The surface this antibody Fv covers on Pcc1, an archaeal transcription factor, is mostly a face of β-strands, with a few loop residues at its edges. Acidic and basic side chains lie there among small nonpolar patches. All structures and binding changes described here are computed predictions, and none has been checked by experiment.

Target sequence: MMCLEADERKGIAELKLSKAFYPPKIINNAIKQFKGVKITKKEANGYFHITMKCENSSAEKLALEFCNYVLASMKTSLI

Starting antibody: VH: QVQLKESGPDLVQPSQTLSLTCTVSGFSLTDYDVHWVRQPPGKGLEWVGTLESDGDEYYNSALKSRLSISRDTSKNQVFLKLSSLETEDTAMYYCTRYAPYFRFFGGMDYWGQGTSVTVSS VL: DIQMTQTTSSLSASLGDRVTFSCRASQDIRSGLNWYQQKPDGTVKLLIFYADELQSGVPSRFSGSGSGTDYSLTIANLEQEDFATYFCQQRRSYPYTFGSGTKLEIK

The two are predicted to dock like this:
Amino acid sequence: MMCLEADERKGIAELKLSKAFYPPKIINNAIKQFKGVKITKKEANGYFHITMKCENSSAEKLALEFCNYVLASMKTSLI
Amino acid sequence: QVQLKESGPDLVQPSQTLSLTCTVSGFSLTDYDVHWVRQPPGKGLEWVGTLESDGDEYYNSALKSRLSISRDTSKNQVFLKLSSLETEDTAMYYCTRYAPYFRFFGGMDYWGQGTSVTVSS
Amino acid sequence: DIQMTQTTSSLSASLGDRVTFSCRASQDIRSGLNWYQQKPDGTVKLLIFYADELQSGVPSRFSGSGSGTDYSLTIANLEQEDFATYFCQQRRSYPYTFGSGTKLEIK
Repeated sequence: MMCLEADERKGIAELKLSKAFYPPKIINNAIKQFKGVKITKKEANGYFHITMKCENSSAEKLALEFCNYVLASMKTSLI
Repeated sequence: QVQLKESGPDLVQPSQTLSLTCTVSGFSLTDYDVHWVRQPPGKGLEWVGTLESDGDEYYNSALKSRLSISRDTSKNQVFLKLSSLETEDTAMYYCTRYAPYFRFFGGMDYWGQGTSVTVSS
Repeated sequence: DIQMTQTTSSLSASLGDRVTFSCRASQDIRSGLNWYQQKPDGTVKLLIFYADELQSGVPSRFSGSGSGTDYSLTIANLEQEDFATYFCQQRRSYPYTFGSGTKLEIK
């Protein structure tokens, strides 16, 4: 489903999101909507690998907010 | 094309300082971590240390007092210096690359061929 | 420091066999486990990262599994080029540490 790892000393979080559950259009839109965060996406082995770097807030907290935004977007688009 | 190549002396004497160079191509040293790993004859791999892409240094605690890793980013070179050499420092020395943005979900994806170092009188 | 244990120093197998390599960490490494292949000439290649993800260019007959402290590498349908030494490595925390390796020999 989803894996999250963070290094608060460096302000980096990494997400591993299954393509079986998370639509690429929703992931791409979420990346565009998250301002003030440097986000890199790579795809491999049926997963989205997302790296987030931020300077002014908790990396783990910001990555969780990204995941919540993605889930909310999926719920809205089902309707 | 990503490449790493180690170079330096193949024979050194005890108490001297080992100086090795890792020359890289196909990527920037400000984008990827470079790690040093060594392998004594007939033994396994031992992590030596790293100079991360942001300049932070981390060393194996067993070697830390004798070890220095530095770089020249304009020449695409990473340097290993190991002082007060002992015969137990005889090993194949490798440099290898690690991506900082894939630190938790990646690995040492490109390795040099290794350079053999013998510490002997 | 996190110690990595590969209790089997060598395995013998025939072409076409299925083999499994085991690796145990001294503490939970949360799937922060990589597998490497070292050929007899000393060249080293990443096979598996994050316990079960296949590195680009590695044949699908290689697979990884495990979580927590216990991890495995499996090679299905052994080929001639697979006879090599296999190391696990934890990347959960510095110092990164390797298992002692398991040599795969032809029977």

Numbering runs sequentially along each chain and follows no antibody scheme. Antibody residues are marked heavy or light, and unmarked residues belong to the target. Each variant is built on, and compared with, the best design so far, called the reference.

What happens when heavy E52I replaces a CDR-H2 glutamate that forms a salt bridge with K10?

The variant ranks far worse, and no reliable bound position emerges. Isoleucine cannot pair with lysine, so the lost negative charge is a likely cause.

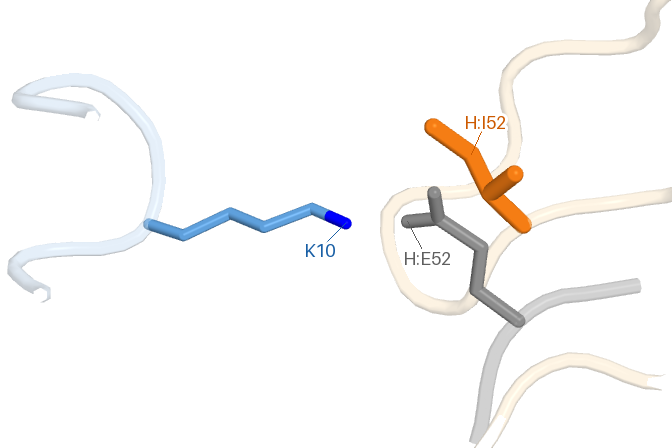
Heavy E52I beside K10, with the old side chain gray, the new one orange and the target blue. Dashes in these pictures mark polar contacts in a single prediction; the discussion ignores those that don't recur across predictions.

How does heavy F102V/light Y50R fare, given that the phenylalanine rests against K42 and H49, and the tyrosine against C3 and K16?

It ranks far worse, and the complex is too uncertain to read. Removing these aromatic rings probably costs packing, though either swap could be responsible.

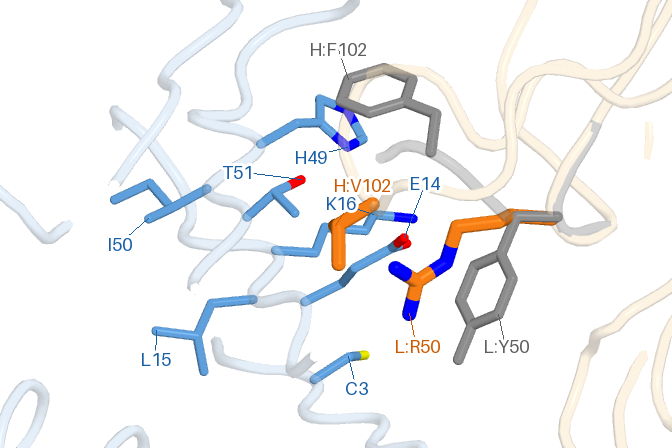
Heavy F102V/light Y50R laid onto the earlier pose, near C3, K16 and H49.

What comes of heavy R103Y/light Q55A, where the arginine touches K10 and makes a backbone hydrogen bond to E14, while the glutamine has no lasting target contact?

The ranking is about the same, so the reference stays. Tyrosine keeps the E14 bond, and alanine stays clear of the target. Light R91 gains a salt bridge with E5 while heavy Y101 loses its backbone bond to T51, changes that may offset each other.

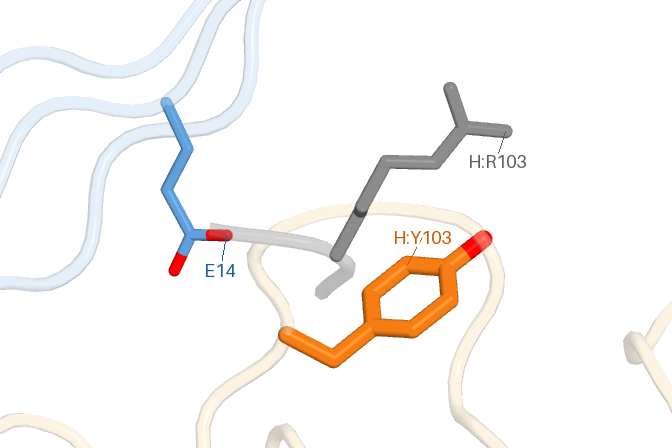
Heavy R103Y beside E14, with the old binder laid onto the new pose.

What does heavy Y98H do at a CDR-H3 position with no persistent target contact?

The modelled interaction gets stronger, and this variant becomes the reference. Histidine makes no steady contact either, but heavy F105 now reaches H49 and light Y50 meets E5, while heavy F104 leaves D7 and heavy R103 nears R9. The smaller ring may act indirectly, by letting the loop settle differently.

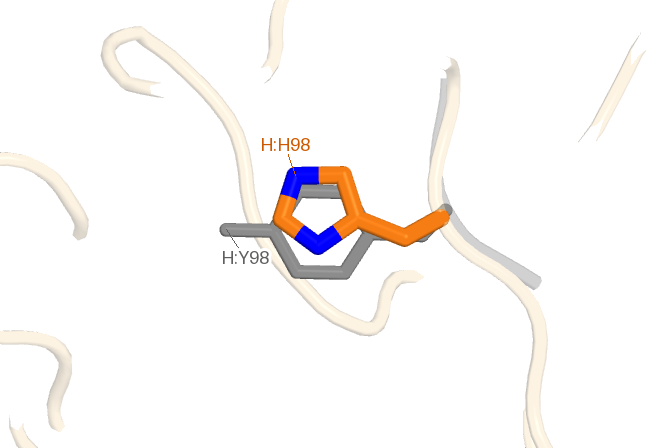
Heavy Y98H, with no target residue close enough to draw.

How does light Y50R alone affect a site where tyrosine now lies against E5 and hydrogen-bonds to it?

The design ranks far worse and cannot be placed on the target with confidence. Although arginine could pair with E5, it lacks the ring and may be repelled by nearby K16.

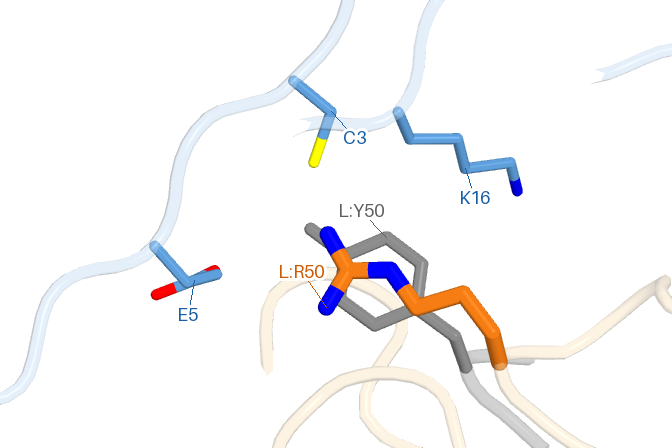
Light Y50R with C3, E5 and K16.

What if heavy F105Y adds a hydroxyl to the ring nestled among E5, E14, L15, K16 and H49?

The modelled interaction gets weaker. Tyrosine sits against K42 and H49 instead, and the position loses its backbone hydrogen bond to E14. The site seems to accommodate the longer, more polar side chain less easily.

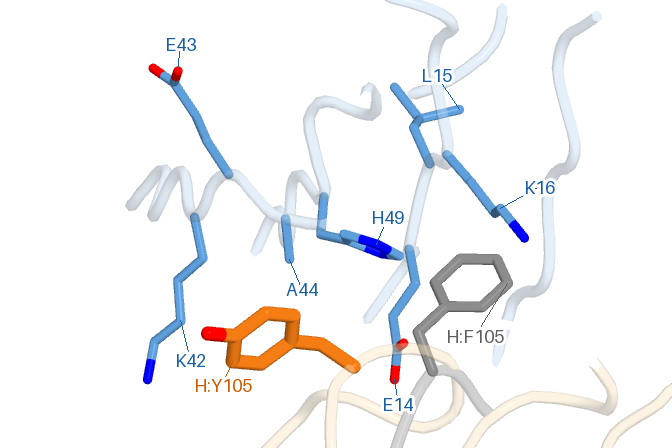
Heavy F105Y among E14, L15, K16, K42 and H49.

Where does heavy Y101E lead, replacing a tyrosine that covers I12, T51 and K53 and makes a backbone bond to T51?

This variant ranks better and is carried forward. Glutamate keeps the bond and the packing at T51 but gives up I12 and K53. Attraction to nearby K38 and K53 may help, though no salt bridge appears.

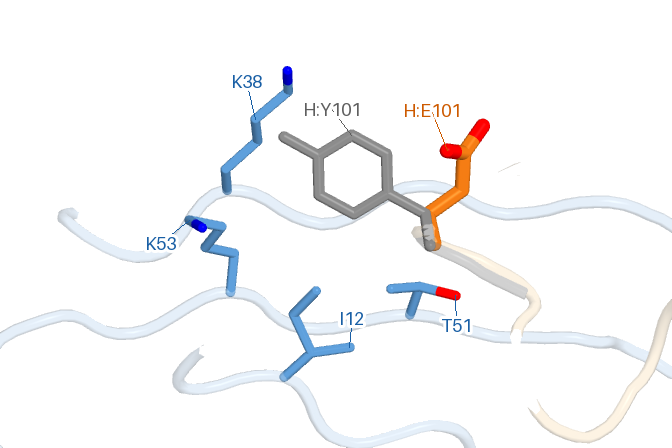
Heavy Y101E with I12, K38, T51 and K53.

What follows when heavy D56S/Y58S exchanges an aspartate paired with K10 and a tyrosine hydrogen-bonded to R9?

The pair ranks worse. Neither serine holds on to the target, probably because both are too short to reach its basic loop. Their separate costs are unknown.

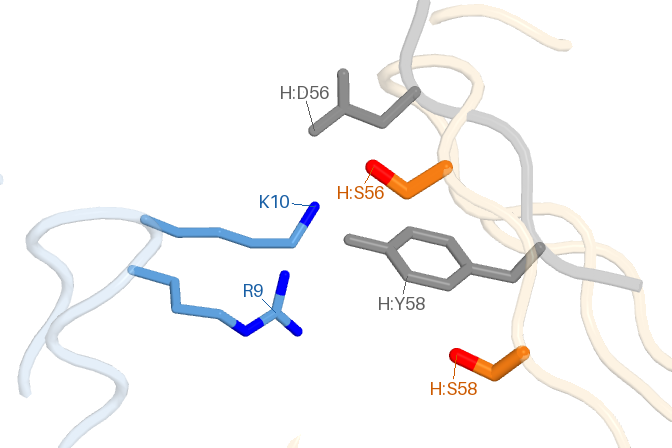
Heavy D56S/Y58S beside R9 and K10.

How about heavy R103T/light Y50M, with the arginine now pairing with D7 and bonding to E14, and the tyrosine contacting C3 and E5?

The modelled interaction gets much weaker. Threonine hydrogen-bonds to E14 but loses D7, and methionine contacts C3 and K16 without engaging E5. Heavy D56 also releases K10, and heavy E101 releases T51, suggesting a wider rearrangement that cannot be assigned to either swap.

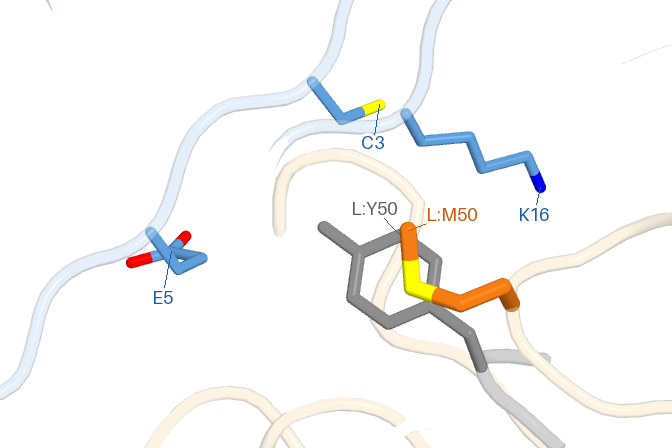
Light Y50M with C3, E5 and K16.

What is the effect of heavy P100A/E101Y, where proline grazes I12 and E14 and glutamate holds T51?

The combination ranks better and becomes the reference. Alanine only brushes I12, the restored tyrosine again covers I12, T51 and K53, and heavy D54 gains packing against K10. Since tyrosine ranks below glutamate when proline precedes it, alanine probably supplies the benefit, perhaps by freeing the backbone.

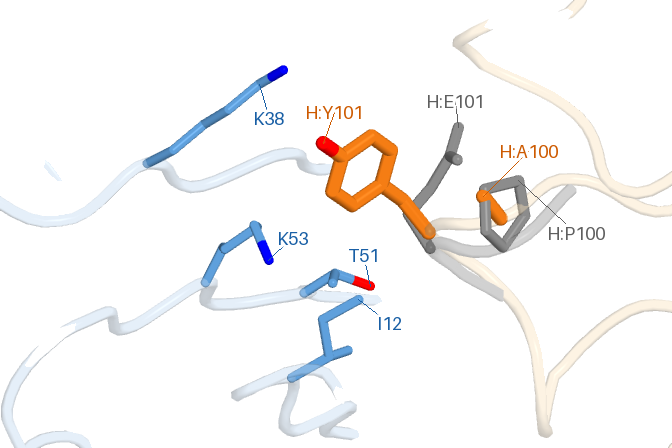
Heavy P100A/E101Y with I12, K38, T51 and K53.

How does heavy E52W/F105H compare, changing the glutamate that now bridges R9 and K10 and the ring lodged among E5, E14, L15, K16 and H49?

It ranks far worse, with no dependable model of the complex. Lost charge pairing, the bulk of tryptophan and the polarity of histidine could all contribute.

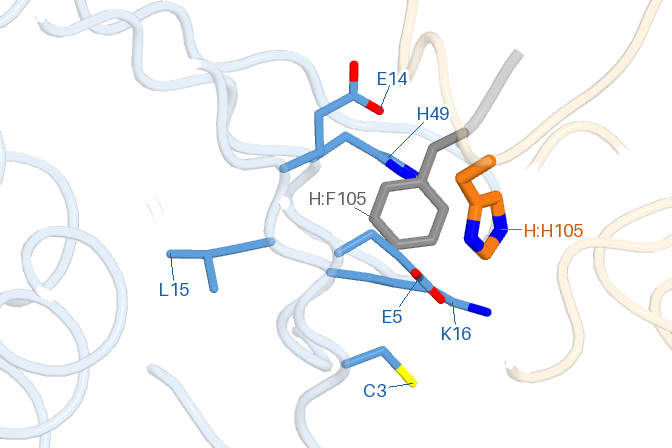
Heavy F105H among E5, E14, L15, K16 and H49.

What happens with heavy F102D, at a ring lying across T40, K42 and H49?

The modelled interaction gets much weaker. The antibody shifts, the aspartate ends up near the similarly charged E14, and heavy E52 and heavy Y58 let go of R9. Repulsion probably compounds the loss of aromatic packing.

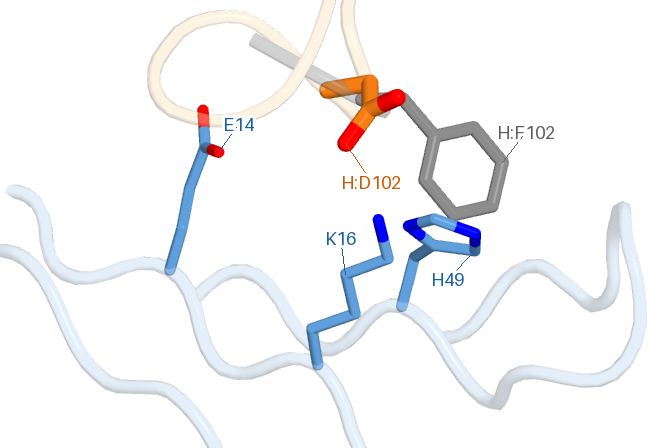
Heavy F102D near E14, K16 and H49, with the old binder laid onto the new pose.

What does light R30Y change, when this CDR-L1 arginine now only skims E5?

The variant ranks worse. Tyrosine makes equally faint contact, so the contacts explain little. Longer-range attraction between arginine and E5 may be what is lost.

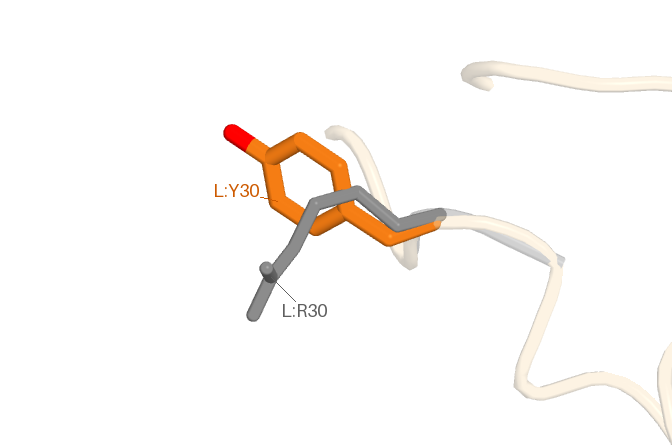
Light R30Y, with no target residue close enough to draw.

How does light Y50M do by itself, replacing the tyrosine that leans on and hydrogen-bonds to E5?

It ranks worse than the reference. Methionine still touches E5 but makes no hydrogen bond, while heavy Y101 loses K53 and heavy F105 loses L15. A rigid ring bearing a hydroxyl appears to suit this site better than a flexible chain.

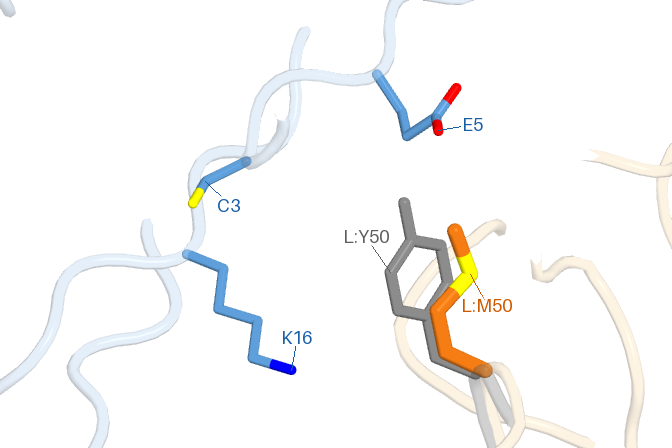
Light Y50M beside C3, E5 and K16.

What results from light Y94R, at a CDR-L3 tyrosine in glancing contact with R9?

The modelled interaction becomes far weaker. The new arginine puts positive charge beside R9, and the salt bridges from heavy E52 to R9 and heavy R103 to D7 disappear. Repulsion likely unsettles this region, outweighing a bridge gained between light R30 and E5.

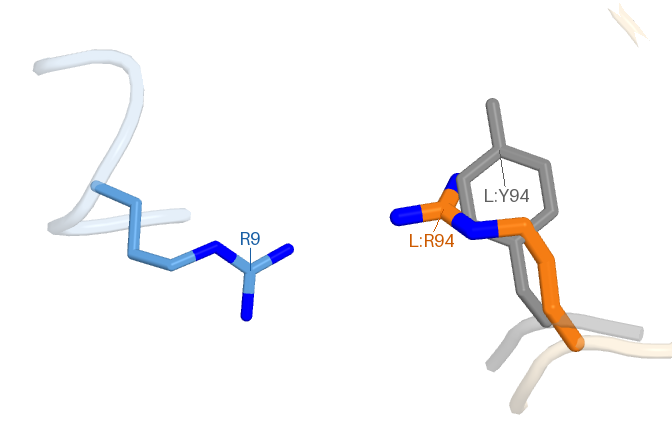
Light Y94R next to R9.

And heavy R103S, where arginine pairs with D7, sits near R9 and makes a backbone bond to E14?

This swap ranks worse. Serine keeps the E14 bond but loses D7, and the neighbouring acids change partners: heavy D54 and heavy D56 leave K10, heavy D33 takes it up, and heavy D56 turns to R9. Given the earlier tolerance of tyrosine, size may matter here as well as charge.

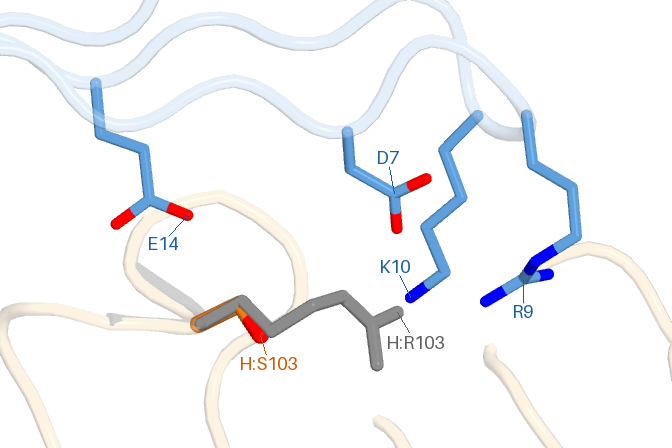
Heavy R103S with D7, R9, K10 and E14.

What does heavy F105Y/light E53D bring, altering the ring between E5, E14, L15, K16 and H49 along with a glutamate that pairs with K16 and hydrogen-bonds to N45 and H49?

The result ranks far worse. Tyrosine stays in place this time and bonds to the backbone of C3, but the position's backbone bond to K42 goes. Aspartate keeps K16 yet loses N45 and H49, presumably for lack of reach. Both swaps may contribute.

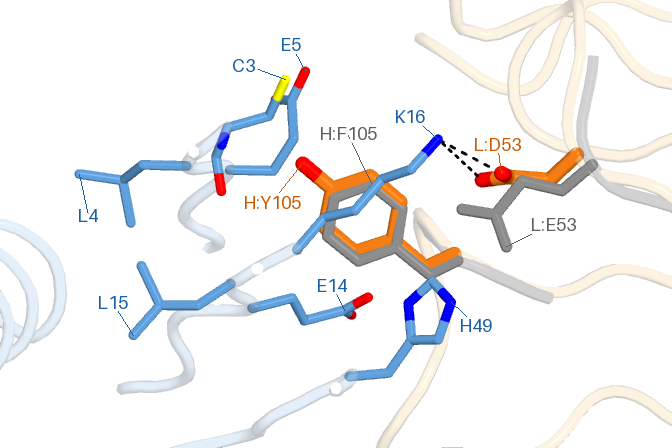
Heavy F105Y/light E53D with C3, E5, E14, L15, K16 and H49.

How does heavy E52Y turn out, in place of the glutamate bridging R9 and K10?

The modelled interaction gets much weaker. Tyrosine merely rests against K10, while heavy Y58 loses R9 and heavy R103 loses D7. As with isoleucine and tryptophan, a neutral side chain seems a poor substitute for the acid.

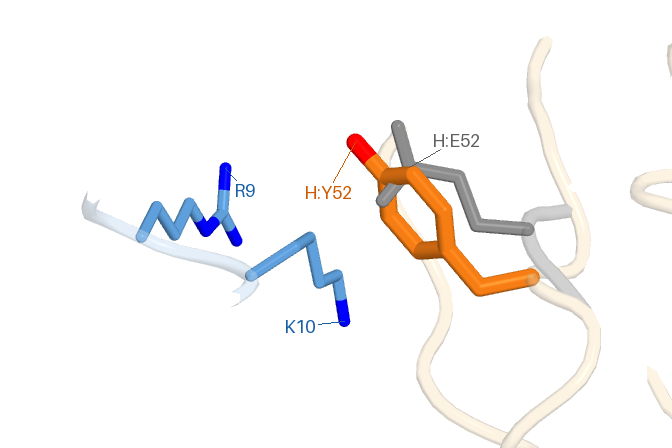
Heavy E52Y beside R9 and K10.

Which design ranks best overall?

It is the one carrying heavy Y98H/P100A, with heavy position 101 back at tyrosine and the light chain unchanged. It ranks far better than the start, and its interface is predicted with moderate confidence.

Final antibody: VH: QVQLKESGPDLVQPSQTLSLTCTVSGFSLTDYDVHWVRQPPGKGLEWVGTLESDGDEYYNSALKSRLSISRDTSKNQVFLKLSSLETEDTAMYYCTRHAAYFRFFGGMDYWGQGTSVTVSS VL: DIQMTQTTSSLSASLGDRVTFSCRASQDIRSGLNWYQQKPDGTVKLLIFYADELQSGVPSRFSGSGSGTDYSLTIANLEQEDFATYFCQQRRSYPYTFGSGTKLEIK

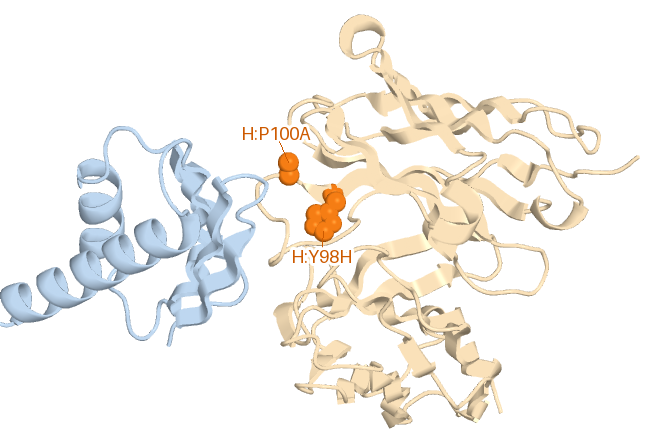
The final complex, with the target pale blue, the binder pale orange and the heavy Y98H/P100A side chains as orange spheres.

What does this target want from a binder?

The predictions favor aromatic side chains across the strands, particularly phenylalanine at heavy 102 and 105 and tyrosine at light 50, supported by CDR-H3 backbone bonds to E14 and T51. They also favor matching charges: acids at heavy 52, 54 and 56 facing R9 and K10, assisted by heavy Y58, acids at light 52 and 53 facing K16, and arginines at light 30 and 92 near E5. Heavy 103 appears to prefer a large side chain, while heavy 101 accepts tyrosine or glutamate.

The predictions argue against removing the acid at heavy 52, putting arginine at light 50 or 94, placing an acid at heavy 102, or making heavy 105 more polar. The retained gains in modelled binding come from histidine at heavy 98 and alanine at heavy 100, which hardly meet the target and probably help position the residues that do.